# Tuning an antibody Fv against a bacterial plasmid stabilization system protein

The starting design is an antibody Fv that sits across two neighbouring parts of a bacterial plasmid stabilization system protein. Heavy CDR-H2 holds the target's C-terminal end, while the light chain and CDR-H3 cover its N-terminal strand and the strands beside it. All structures and binding outcomes here are computed predictions, with nothing measured.

Target: MKWEIIYHKDVDDDLKSVGPSAAKRIIHTINKKLTCEPEKFGVPLSHNLKDFQKLRIGDFRLVYQVFQKKVIVFVLAVGPRRDKEIYRSASDRL

Starting design: VH: EVQLVESGGGLVQPGGSLRLSCAASGFTFSSNAMHWVRQAPGKGLEWVASISRSGRYTYYADSVKGRFTISADTSKNTAYLQMNSLRAEDTAVYYCARLKELTLDYWGQGTLVTVSS VL: DIQMTQSPSSLSASVGDRVTITCRASQRVTNSQLYAWYQQKPGKAPKLLIYSASSLQSGVPSRFSGSRSGTDFTLTISSLQPEDFATYYCQQNNKFPLFTFGQGTKVEIK

The two are predicted to dock like this:
């Protein structure tokens, strides 16, 4: 089963901000891990990001949701791991 | 018994302004972004604007960017579309629609905006 | 900047006929299942019929079905009924929350 990846519009700017080398690695990881077994690799989030998961990719973090019935992975945000604001800003995008 | 009721449409001259309202009732808001979609007479559907469920993020079609502003008042369960610098090509029925699970699953009945000299 | 082109722009068919409407994206759109079909009757708001390319919305008759083949997305009405007089719109959302609609297909009964 191959999952479709949908990006929030603001992820374009997130990926620009991390730089082209990091952006390529992040996209590669999404296509490798999340298109096949999206629920296996993430850690669940809570509160205002209930139903979302986080995934560490080197020095960066991906915030995404799995829609099992639709066979879709919705990528909401990407940012540096040390960015304490990422969950607040990601939640605001919903 | 979900309802979305648009209001505030009417006749306005080019360069004028109108404010549309979309009042929601009959459902529990928990995670619902709201959208405006318009339809010119005899034409197809055109997405206009979106507002996130928190009200903090807004998105616009290029055709209206800088002239239209979407907002929401959660205490009144109402979304708004402020339309400034109106042009003849803005003449349309304006629908609000709710977003649920990435889909526009319910639409209001629309309000007509006519921009004419 | 994906545009959706529907064909035909209009059609005329008899009650009981099988009707097929096609929607094609202007660019190759892969890995996206956020295609939907809407029905709009004269003087009424659009109504969601099909979401995620092929999933039937609750309360929609089973004669409606959706499918995907490459960049082509198809709505089929297996046996056209008098109440199916309407204009049908496809919709794509490759980058949430932006939405793009096709230009519509008007279905008339002979």

Numbering runs sequentially along each chain, without an antibody scheme. Binder residues are marked heavy or light, and unmarked residues belong to the target.

## Trial 1

The first edits are heavy R56N/E101S. Heavy R56 forms a salt bridge with D92, and heavy E101 hydrogen-bonds through its backbone to K70.

The pair ranks lower than the start, which remains the running best. The variant cannot be placed reliably on the target, so its contacts are unknown. Removing the charge that pairs with D92 is one plausible cause.

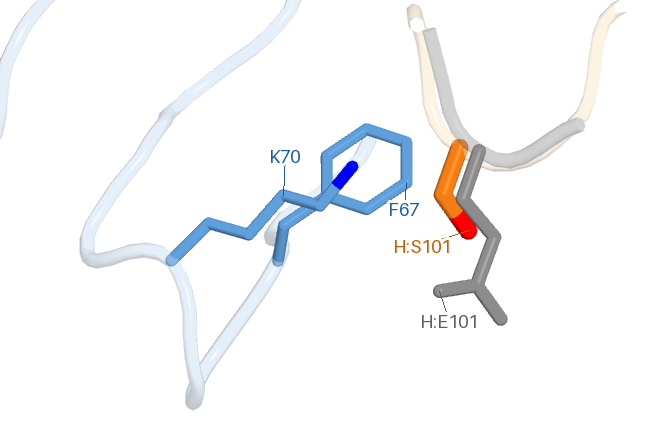
Heavy E101S near F67 and K70, with the old side chain gray, the new one orange and target residues blue. These views use one predicted model apiece and draw its polar contacts as dashes; the description keeps to bonds found in a majority of the models.

## Trial 2

Next comes heavy Y57R/light S52T. Heavy Y57 rests against D92 and R93, while light S52, in CDR-L2, grazes K70 and I72.

This scores far above the start and becomes the running best. Heavy R57 keeps the D92 packing and adds a salt bridge to D10, though it lies near the positive R93 and heavy Y59 loses its hydrogen bond to H8. Light T52, a methyl group larger, packs against K70 and I72. Both charge pairing and a closer fit may contribute.

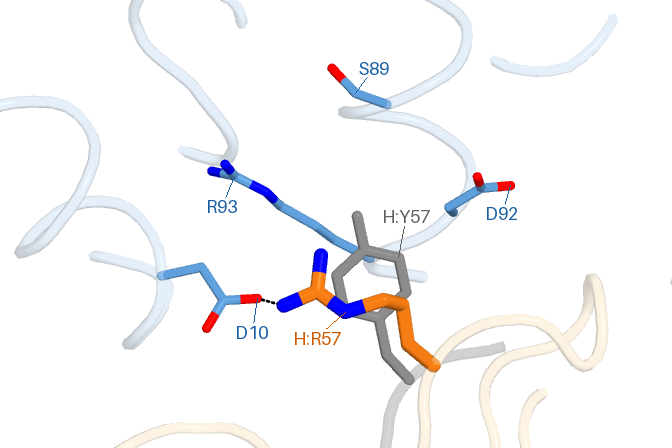
Heavy Y57R among D10, S89, D92 and R93.

## Trial 3

Heavy R57D/light L34G reverses the charge facing D10 and removes a CDR-L1 side chain that lies against I6.

The change is expected to hurt and is dropped. Heavy D57 puts a negative charge beside D10, and light G34 hardly reaches I6. Repulsion and lost packing probably outweigh the hydrogen bonds gained elsewhere, to H8 and I5.

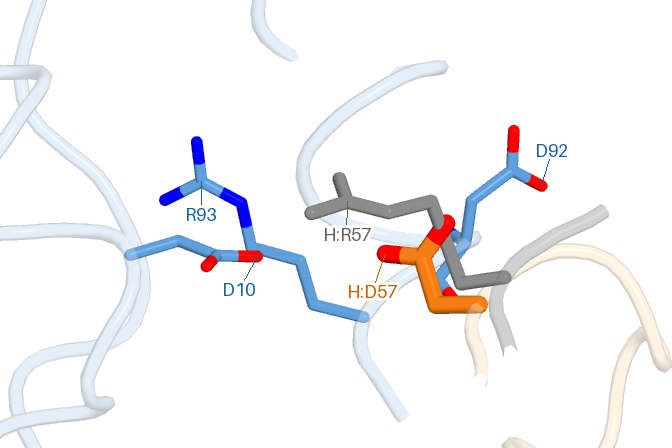
Heavy R57D with D10, D92 and R93.

## Trial 4

In heavy Y59H/light P97D, the tyrosine being replaced touches K9 and hydrogen-bonds to D10. The CDR-L3 proline sits against H8 and K9.

The variant ranks about level with the running best, which stays. Light D97 gains a salt bridge to K9, but heavy H59 makes no lasting contact, and backbone bonds to K9 and D92 disappear. The gains and losses may cancel.

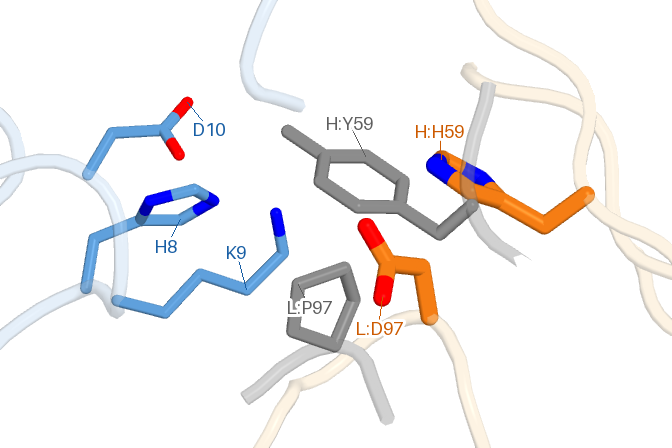
Light P97D and heavy Y59H around H8, K9 and D10.

## Trial 5

Light S32M/P97L replaces a serine that currently has no stable contact, along with the proline against H8 and K9.

It scores below the running best and is set aside. Light M32 only skims E4, and light L97 just brushes H8 and R93. The larger hydrophobic side chains seem to find nothing to fill.

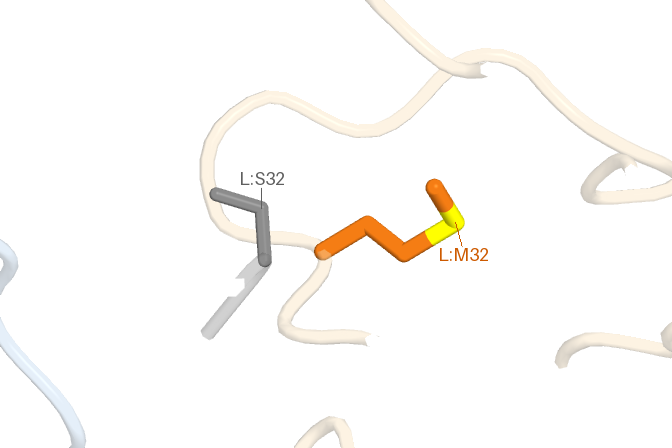
Light S32M, with the old binder overlaid on the new pose and no target residue near enough to draw.

## Trial 6

Here the edits are heavy R53F/light P97A. Heavy R53 hydrogen-bonds to the N48 backbone, and holds L94 through packing and a backbone bond. Light P97 again starts against H8 and K9.

The result ranks lower, so neither edit is kept. Heavy F53 retains L94 but cannot donate a hydrogen bond to N48, and light A97 loses contact with the target. Either loss could matter.

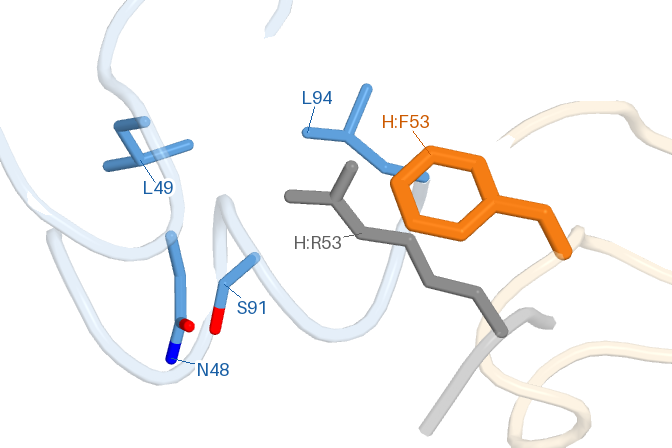
Heavy R53F beside N48, L49, S91 and L94.

## Trial 7

Heavy S54E/light Y51F changes a serine that hydrogen-bonds to D92 and a framework tyrosine lying against K70.

Little change is expected, and the running best stands. Heavy E54 gives up D92 and only grazes L94, while light F51 still packs on K70. Neither hydroxyl appears essential.

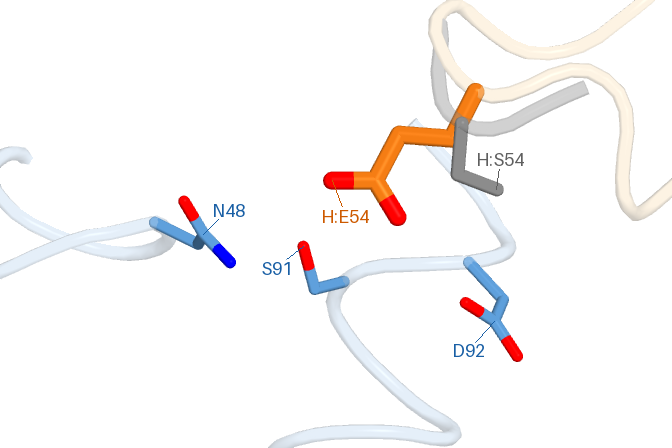
Heavy S54E near N48, S91 and D92.

## Trial 8

With heavy S52N/light Q33E, the original serine hydrogen-bonds to the D92 backbone and the glutamine rests on E4.

The pair is expected to hurt and is not retained. Heavy N52 bonds to the backbone of D92, R93 and L94, but light E33 has little contact with E4, perhaps because the two acids repel. Heavy E101 and light T52 also lose contacts with K70. Extra hydrogen bonds in one place need not improve the whole interface.

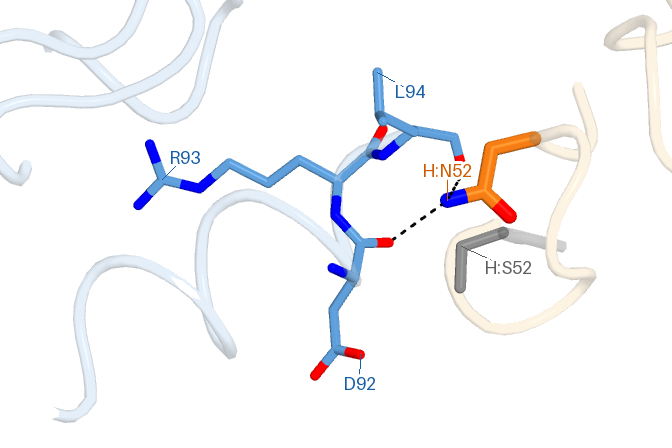
Heavy S52N alongside D92, R93 and L94.

## Trial 9

Heavy R53I/light Q33N revisits the arginine holding N48 and L94 and the glutamine against E4.

It scores about the same as the running best, which is unchanged. Heavy I53 keeps both L94 contacts, and light N33 stays on E4. The N48 bond therefore looks dispensable, so its loss alone probably does not explain trial 6.

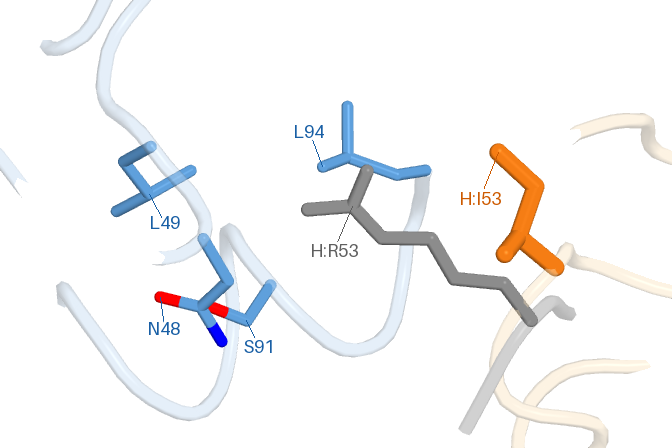
Heavy R53I with N48, L49, S91 and L94.

## Trial 10

Both edits in heavy E101Y/L102K fall in CDR-H3. The glutamate has a salt bridge and a backbone hydrogen bond with K70, and the leucine nestles against F67 and F74.

This variant ranks lower and is discarded. Heavy Y101 packs on F67 and K70 but loses both polar links. Heavy K102 brings a charge against I6, F67 and F74, a hydrophobic patch likely to compensate poorly for the water it sheds.

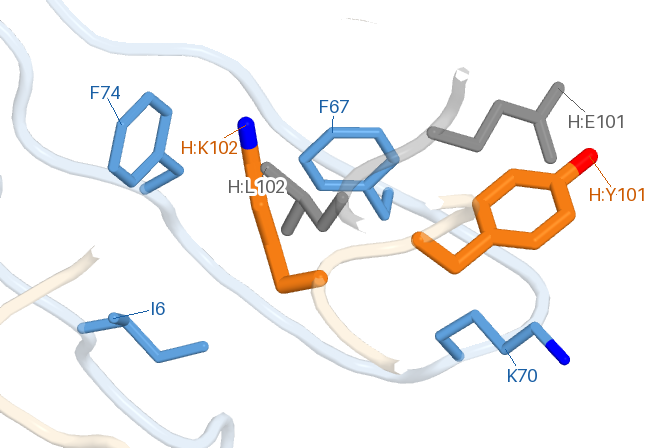
Heavy E101Y/L102K against I6, F67, K70 and F74.

## Trial 11

Light L34S/N94Q shrinks the leucine on I6 and lengthens a CDR-L3 asparagine that has no consistent target contact.

The pair ranks higher and is carried forward. Light S34 still packs on I6, which glycine scarcely did, and light Q94 lightly touches I6 and Y7. A small side chain seems sufficient at light 34, but these contacts do not clearly explain the gain.

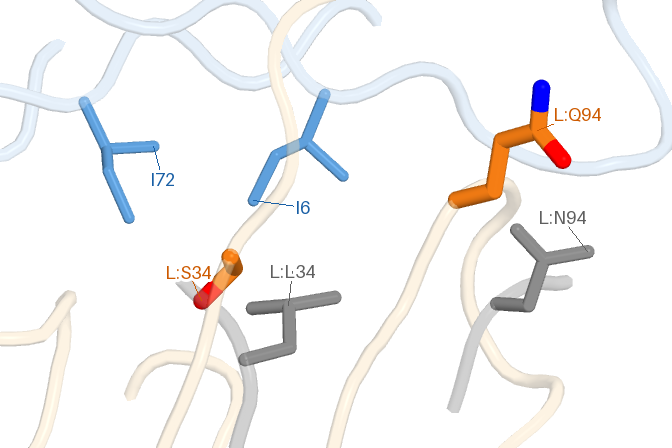
Light L34S/N94Q near I6 and I72.

## Trial 12

Heavy E101D/light T52S trims two side chains. The glutamate touches F67 and forms its two bonds with K70, and the threonine packs on K70 and I72.

The edits score below the running best and are left behind. Heavy D101 keeps F67 and the backbone bond but loses the salt bridge, while light S52 loses I72. Reach appears to matter here even when the chemistry is conserved.

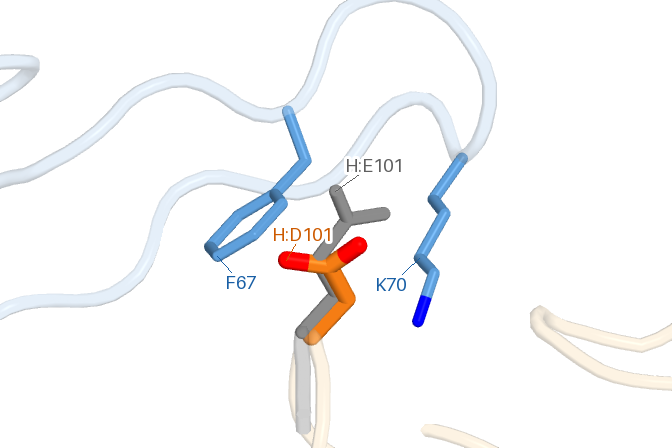
Heavy E101D beside F67 and K70.

## Trial 13

Light T30D/F96Y alters a CDR-L1 threonine with no regular contact and a CDR-L3 phenylalanine that packs on H8 and F74. The phenylalanine's backbone also bonds to those of Y7 and K9.

This is expected to help, and it becomes the running best. Light Y96 preserves all those contacts, light D30 adds none, and light P97 comes away from H8. The contacts leave the improvement unexplained.

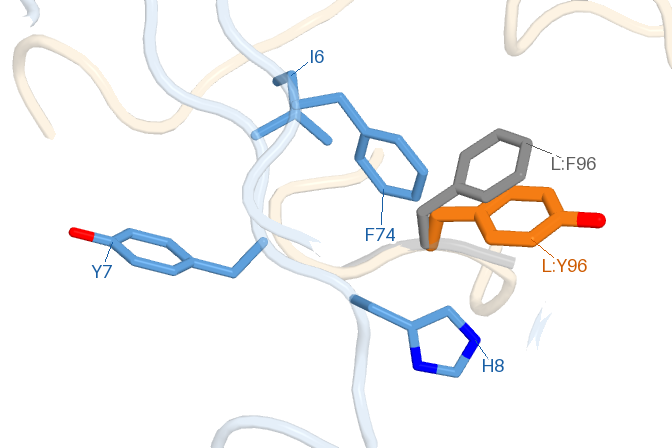
Light F96Y among I6, Y7, H8 and F74.

## Trial 14

In heavy K100E/light N31D, the CDR-H3 lysine only brushes K70. The CDR-L1 asparagine packs on I5 and T35 and pairs its backbone with that of I5.

The combination ranks lower and is not adopted. Heavy E100 still makes only glancing contact with K70. Light D31 swaps its contacts for a salt bridge to K2, possibly a poor trade for pairing along the strand.

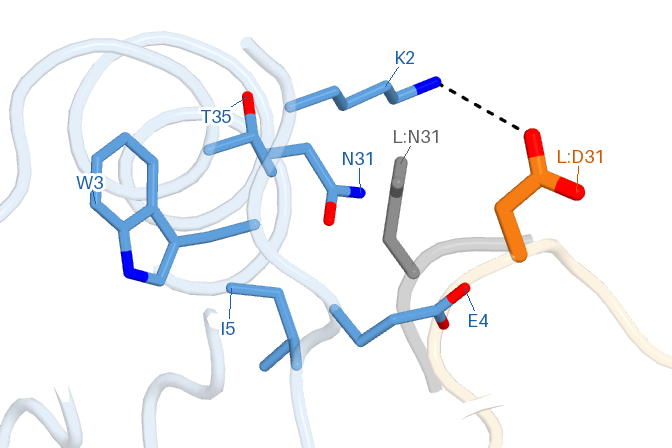
Light N31D near target K2, W3, E4, I5, N31 and T35.

## Trial 15

Heavy F29V/light L98I changes a CDR-H1 residue with no persistent target contact and a CDR-L3 leucine against K9.

The variant ranks alongside the running best without replacing it. Heavy V29 likewise makes no contact and light I98 still meets K9, consistent with a neutral swap.

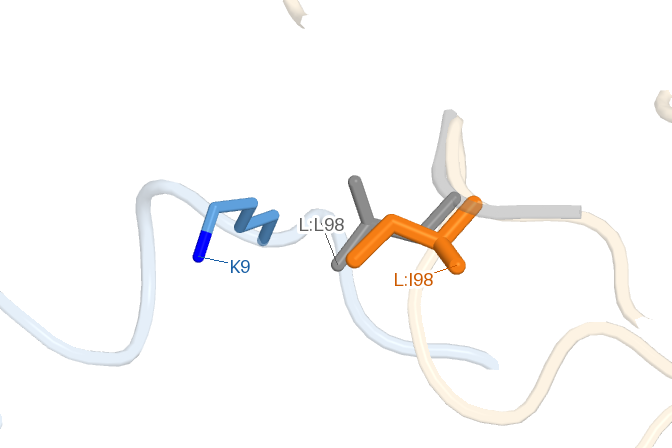
Light L98I next to K9.

## Trial 16

Heavy K100E/light L98I combines the charge reversal at the lysine brushing K70 with the swap of the leucine on K9.

It scores below the running best and is dropped. Both residues keep much the same contacts, and heavy Y59 gains a hydrogen bond to H8. Since light L98I seemed tolerated in trial 15, suspicion falls on heavy K100E, though the contacts offer no mechanism.

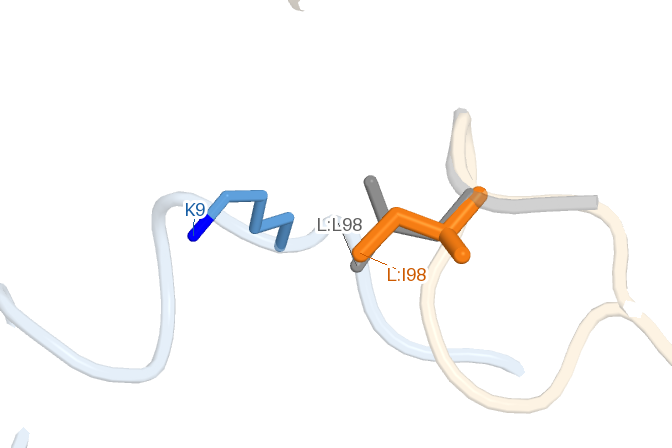
Light L98I against K9.

## The best design and what the target favors

The best design comes from trial 13 and carries heavy Y57R with light T30D/L34S/S52T/N94Q/F96Y. It ranks far higher than the start, and its interface is confidently predicted.

Final design: VH: EVQLVESGGGLVQPGGSLRLSCAASGFTFSSNAMHWVRQAPGKGLEWVASISRSGRRTYYADSVKGRFTISADTSKNTAYLQMNSLRAEDTAVYYCARLKELTLDYWGQGTLVTVSS VL: DIQMTQSPSSLSASVGDRVTITCRASQRVDNSQSYAWYQQKPGKAPKLLIYTASSLQSGVPSRFSGSRSGTDFTLTISSLQPEDFATYYCQQNQKYPLFTFGQGTKVEIK

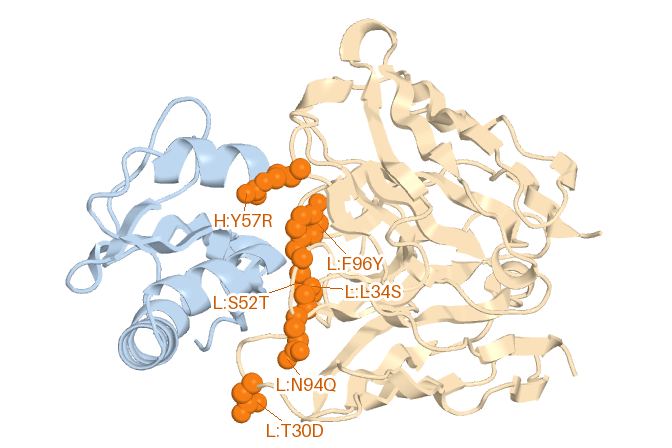
The final complex, with the target pale blue, the binder pale orange and side chains that differ from the start as orange spheres.

Because the edits came in pairs, preferences at single positions are inferences. The predictions favor arginines at heavy 56 and 57 to meet D92 and D10, and a glutamate at heavy 101 long enough to reach K70. Light R68 and light K95 supply further salt bridges, to E4 and D12.

The hydrophobic patch of I6, F67, I72 and F74 appears to suit leucine at heavy 102, an aromatic ring at light 96, threonine at light 52 and a small side chain such as serine at light 34. Backbone pairing also carries the interface: light 31 and 32 with I5, light 96 with Y7 and K9, and heavy 53 with L94.

The predictions argue against acids facing D10 or E4, a charge in the hydrophobic patch, a shortened heavy 101 and glutamate at heavy 100. Leucine or alanine at light 97 also looks unpromising, as does giving up strand pairing for a salt bridge.